A helical surface crowded with aspartates and glutamates poses a double problem for a binder: it must accommodate the charged groups while covering the methionine, tyrosine and leucine side chains that lie among them. Such a site was the target here, on a MafI family immunity protein from Oscillatoriaceae, and the binder was a nanobody. All structures and binding changes came from a computer model's assessment of each variant's interface, and none was measured.

Target sequence: MLNYKIVENKLNNALSLAEGMLPKEYIDMVRSDIEQGGEWVLAFETLCDCLIDQNLPISQQFYEILTEIASLLNLKDRHRLEMLKPLVSRQ

Starting nanobody: QVQLVESGGGLVRTGGSLRLSCAASGSLSGSYYAKWYRQAPGLQREWIATILNDGFKRYASSVEGRFTGSRENEETVYLYLNNLEPEDTAVYYCEVREFETKTSYWGQGTQVTVSS

Residues were numbered sequentially along each chain, without an antibody numbering scheme. In the starting model, binder Y33, K35, T50 and L52 gathered around target M29. Binder K35 also formed a salt bridge with target D33, and framework W47 rested on target L42. Each variant was made from the best design so far, called the template.

The replacement D54→H altered a CDR2 aspartate that lay against target Y26 and hydrogen-bonded to it. The predicted effect was negative. The variant could not be placed on the target with confidence; perhaps the bulkier imidazole failed to reproduce the carboxylate's hydrogen bond.

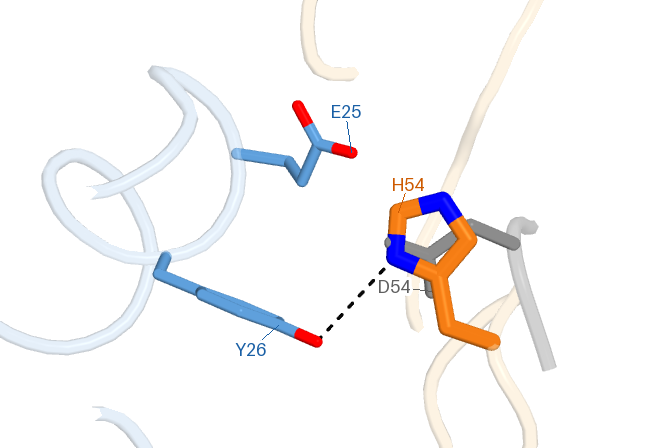
D54→H, with the old side chain in gray, the new one in orange, and target E25 and Y26 in blue. Each close-up shows one of several predicted models, with close polar atoms joined by dashes; the discussion ignores those that don't recur across predictions.

In CDR2, R58→V replaced an arginine that lay along target E45, T46 and D49 and formed salt bridges with both acids, although it also approached the like charge of target R80. This variant was expected to be a weaker binder. No reliable pose emerged, but a short, neutral valine would presumably have forfeited both the reach and the charge pairing.

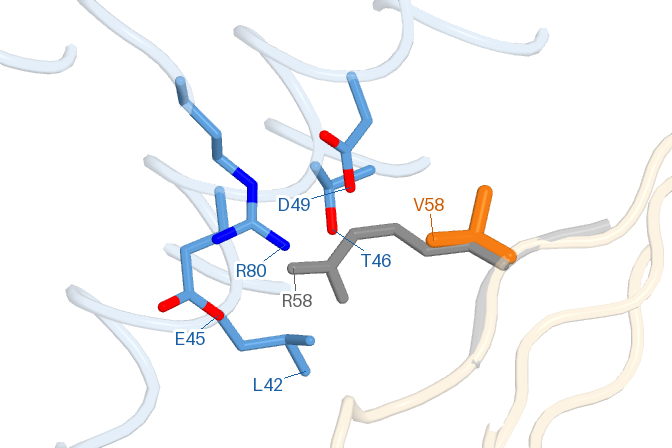
R58→V, overlaid on the template's pose, with target L42, E45, T46, D49 and R80.

Binder Y33, in CDR1, packed against target M29 and hydrogen-bonded to target S32. The replacement Y33→N was predicted to be damaging, and it left the binding geometry uncertain. Asparagine can form hydrogen bonds, but it was probably too short to stand in for the ring and its hydroxyl.

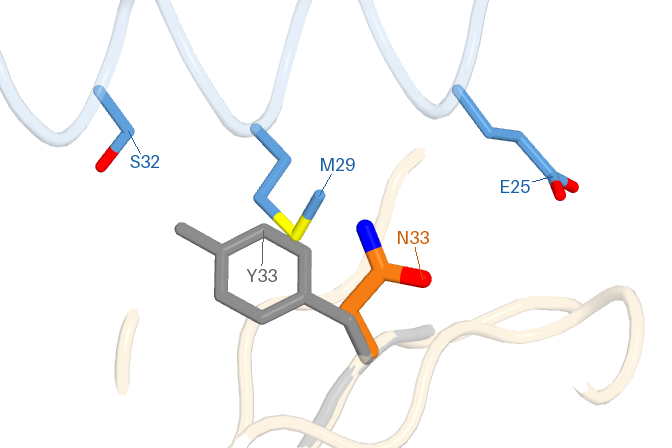
Y33→N, overlaid on the template's pose, with target E25, M29 and S32.

In CDR3, F99→K put a positive charge in place of a ring that rested on target E25 and D28. The predicted effect was negative, and the model settled on no convincing complex. Acidic side chains also offer methylene groups for packing, and a flat ring may have used these better than a flexible lysine could use the charges.

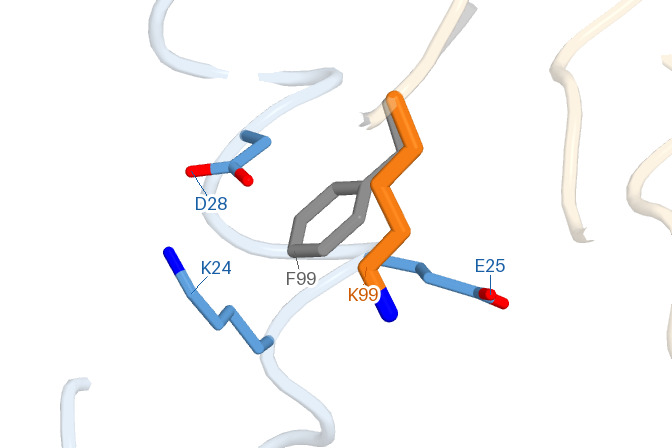
F99→K, overlaid on the template's pose, with target K24, E25 and D28.

The replacement T50→M lengthened a small CDR2 side chain that touched target M29. A weaker binder was expected. The new contacts could not be assigned, though methionine may have crowded a space already shared by several binder residues.

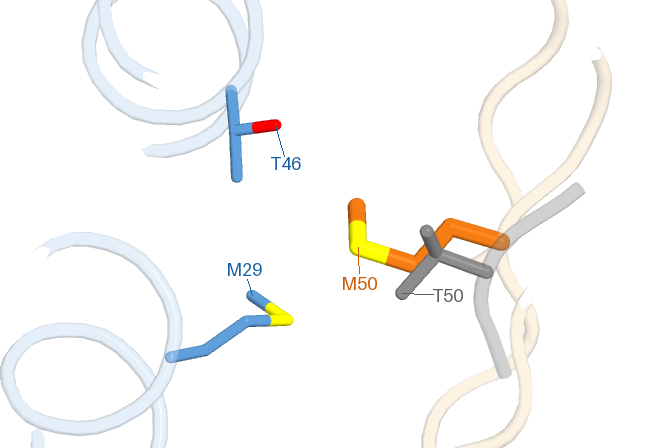
T50→M beside target M29 and T46.

With Y33→M, a flexible, nonpolar chain replaced the tyrosine that met target M29 and S32. The change was predicted to be damaging. No dependable arrangement was found, and the result suggested that hydrophobic character alone did not substitute for tyrosine.

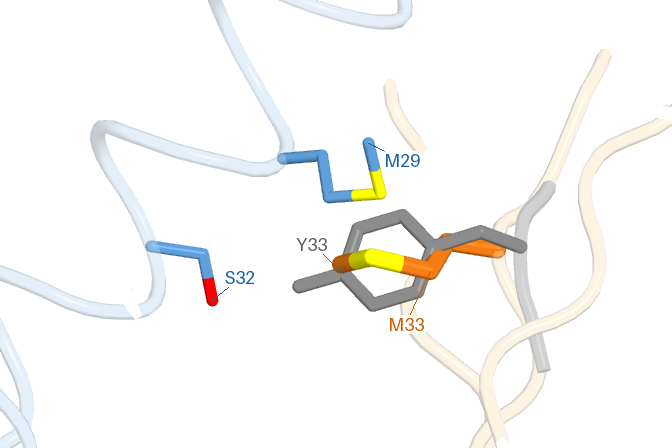
Y33→M with target M29 and S32.

Binder F56, in CDR2, lay against target Y26, C50 and D53. The variant F56→M was expected to bind more weakly. Its placement was unresolved, but the broad, rigid face of phenylalanine plausibly covered this patch better than a narrow thioether chain.

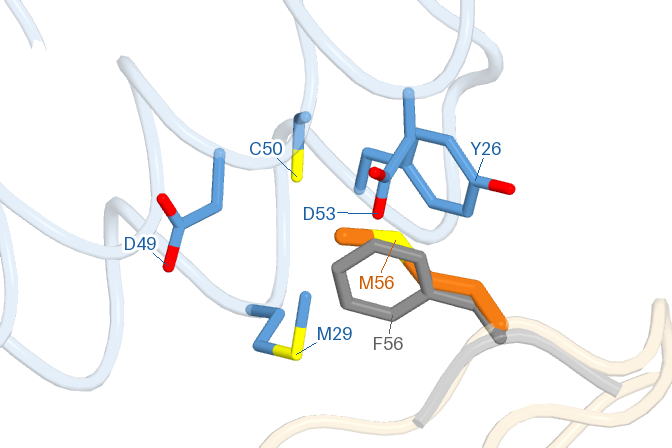
F56→M among target Y26, M29, D49, C50 and D53.

The replacement Y33→F kept the ring that touched target M29 and removed only the hydroxyl that bonded to target S32. Its predicted effect was negative, with no trustworthy pose. Taken with the asparagine and methionine variants, this implied that the position needed a hydroxyl held at the end of an aromatic ring.

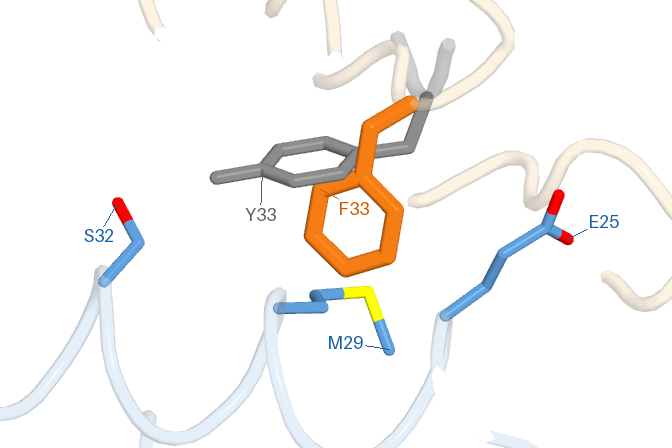
Y33→F, overlaid on the template's pose, with target E25, M29 and S32.

In CDR2, L52→Y enlarged a leucine that nestled against target Y26 and M29. It was predicted to be damaging, so the starting design remained the template. The complex was poorly defined, possibly because tyrosine was too long and rigid for the space.

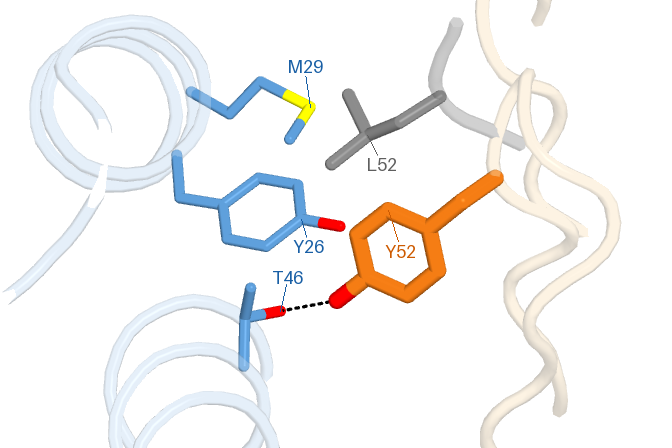
L52→Y near target Y26, M29 and T46.

The replacement R97→Y changed a CDR3 arginine that touched target S32 and hydrogen-bonded to it. It was predicted to be advantageous, and the variant became the template. Binder Y97 kept the packing against S32 without the hydrogen bond, while binder F56 gained contact with target M29. A less flexible side chain may have helped the interface settle more closely, outweighing the loss of a positive charge near an acidic surface.

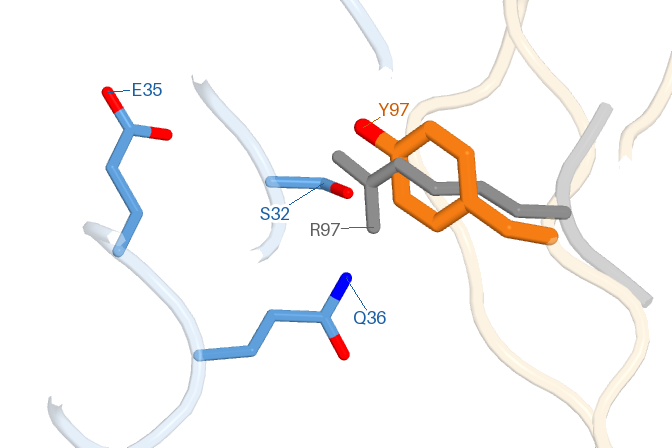
R97→Y with target S32, E35 and Q36.

In this template, binder R58 paired with target E45 and D49 and also hydrogen-bonded to target T46. For R58→L, the predicted effect was negative. Leucine still touched T46 and D49, but the salt bridges and hydrogen bond disappeared, and binder F56 lost contact with target M29. As with valine, any relief from repulsion by target R80 apparently failed to repay the lost polar interactions.

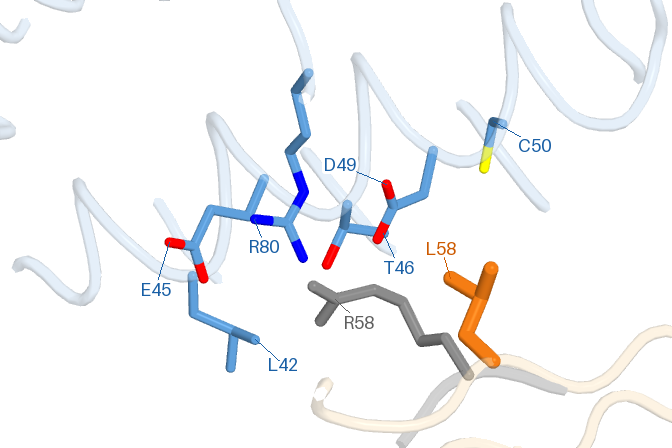
R58→L with target L42, E45, T46, D49, C50 and R80.

The replacement G55→R added a long, charged side chain at a CDR2 position with no steady target contact. The variant was expected to be a stronger binder and was carried forward. Binder R55 made no persistent contact either; meanwhile, binder D54 lost its hold on target Y26, and binder S31 lost a hydrogen bond to target E25. The contacts therefore did not explain the gain, although longer-range attraction to the acidic surface was one possibility. The bond made by D54 was evidently dispensable in this setting.

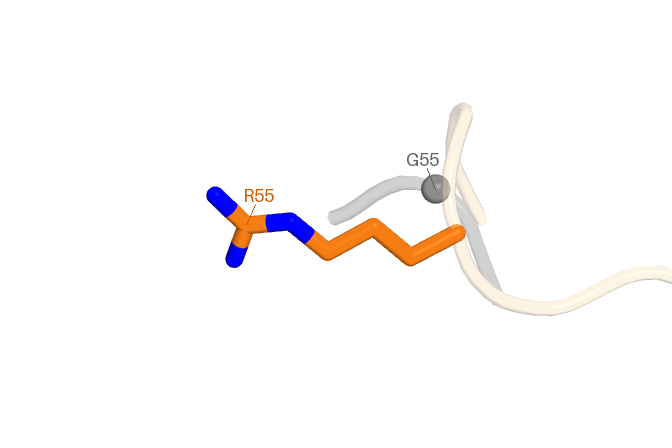
G55→R, with no target residue near enough to be drawn.

Binder F56 now lay against target Y26, M29, T46, D49, C50 and D53. The replacement F56→P was predicted to be severely damaging, and the model could not dock the variant reliably. Proline removed the aromatic surface and, by restricting the backbone, may also have distorted CDR2.

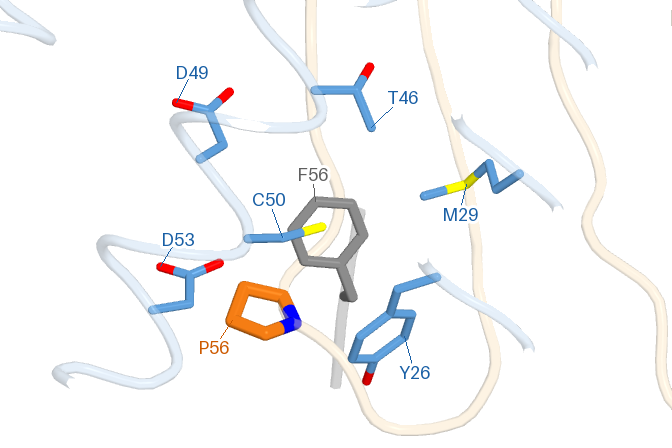
F56→P among target Y26, M29, T46, D49, C50 and D53.

In CDR1, Y32→N exchanged a tyrosine that had no lasting contact with the target for a small amide. The predicted effect was positive, and N32 joined R55 and Y97 in the template. The asparagine also stayed out of steady contact, but binder Y97 now reached target Q36. An indirect adjustment of the loops seemed plausible, since nothing at the replaced position accounted for the gain.

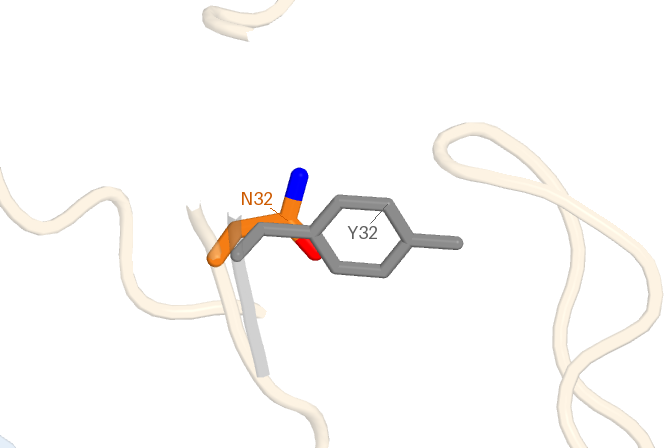
Y32→N, with no target residue close enough to be shown.

The replacement F56→L kept a hydrophobic side chain where the ring had covered target Y26, M29, D49, C50 and D53. A much weaker binder was expected. Leucine retained Y26, M29 and C50 but no longer touched D49 or D53, which suggested that it was too small to span the patch.

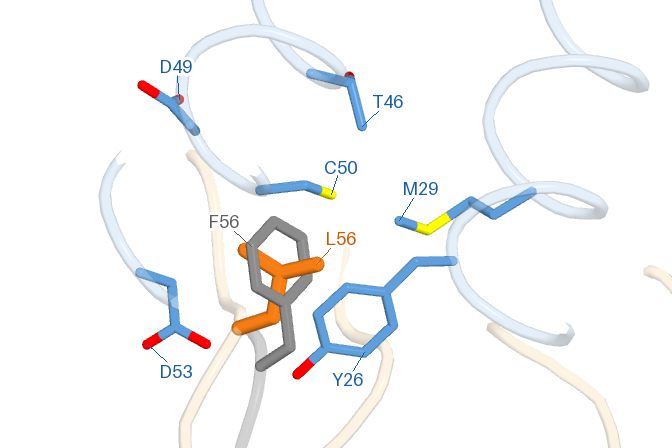
F56→L with target Y26, M29, T46, D49, C50 and D53.

Binder L52 touched target E25, Y26 and M29 in this template, and L52→N substituted a polar group of similar size. The predicted effect was strongly negative. No well-defined complex resulted, probably because an amide is costly to bury against methionine and an aromatic ring. Together with the tyrosine variant, this pointed to a need for both moderate size and nonpolar character.

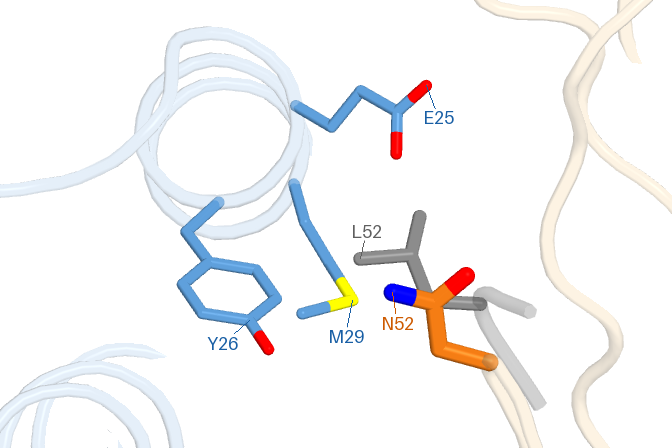
L52→N beside target E25, Y26 and M29.

With F56→N, a small amide replaced the ring that stretched from target Y26 and M29 to D49, C50 and D53. This was predicted to be highly damaging, and the variant's position on the target remained in doubt. Asparagine presumably lacked both the area and the hydrophobicity to cover the patch.

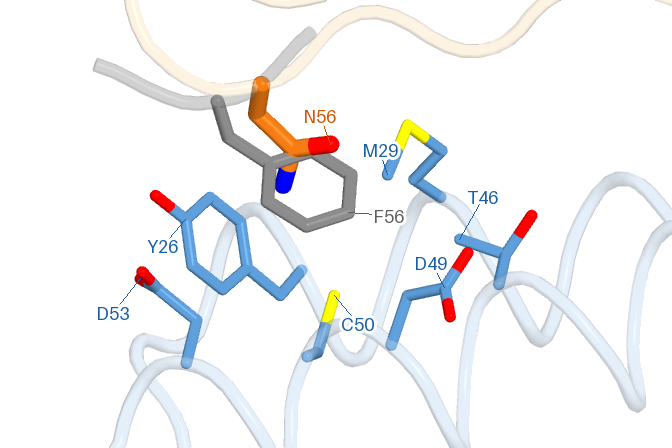
F56→N near target Y26, M29, T46, D49, C50 and D53.

The replacement F56→Y added just a hydroxyl to the ring covering that same patch. The variant was expected to be a far weaker binder. Like leucine, tyrosine kept target Y26, M29 and C50 while losing D49 and D53. The hydroxyl may have forced the ring to shift, so aromatic character alone appeared insufficient.

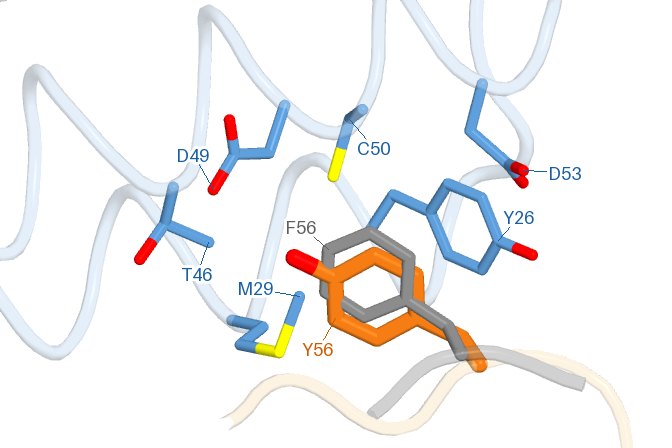
F56→Y among target Y26, M29, T46, D49, C50 and D53.

In CDR3, F99→Y added a hydroxyl to a ring that now rested on target D28 and M29. The predicted effect was strongly negative. Tyrosine kept those contacts, touched target E25 and hydrogen-bonded to its backbone, so the contacts offered no explanation. Stripping water from the hydroxyl may have cost more than the new bond returned.

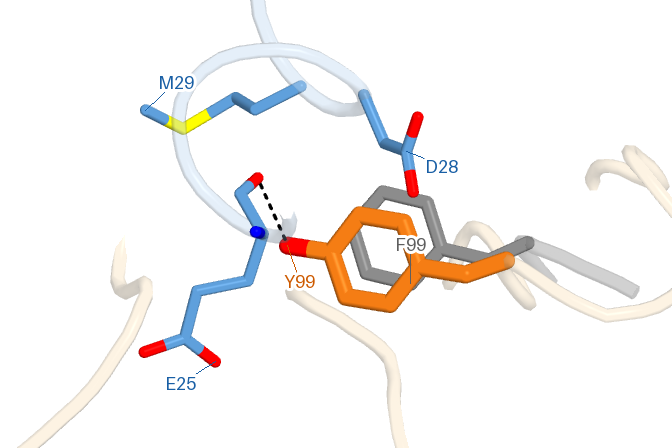
F99→Y with target E25, D28 and M29.

The best design overall carried Y32→N/G55→R/R97→Y. It was expected to be a much stronger binder than the starting nanobody, and its interface was modelled with confidence.

Final nanobody: QVQLVESGGGLVRTGGSLRLSCAASGSLSGSNYAKWYRQAPGLQREWIATILNDRFKRYASSVEGRFTGSRENEETVYLYLNNLEPEDTAVYYCEVYEFETKTSYWGQGTQVTVSS

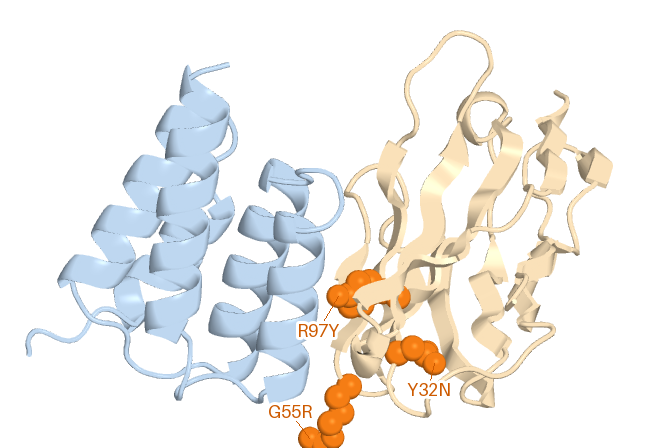
The final complex, with the target in pale blue, the binder in pale orange, and the side chains of Y32→N/G55→R/R97→Y as orange spheres.

The predictions favored a closely fitted nonpolar center over target Y26 and M29, supplied by leucine at binder position 52 and phenylalanine at 56, with a second phenylalanine at 99 against target D28 and M29. Around it, they favored tyrosine at 33, whose hydroxyl reached target S32, and arginine at 58, paired with target E45 and D49. Tyrosine was preferred to arginine at 97, beside target S32 and Q36. The final model also included salt bridges from binder K35 and R45 to target D33 and E39, respectively, binder W47 against target L42, and a hydrogen bond from the backbone of binder K102 to target Q36, although none of these positions was varied.

Outside direct contact, the predictions favored asparagine at binder position 32 and arginine at 55, for uncertain reasons. The replacements to avoid were aliphatic residues at 58, loss of the hydroxyl at 33, methionine at 50, histidine at 54, a larger or polar residue at 52, and every tested departure from phenylalanine at 56 or 99, even one as small as an added hydroxyl.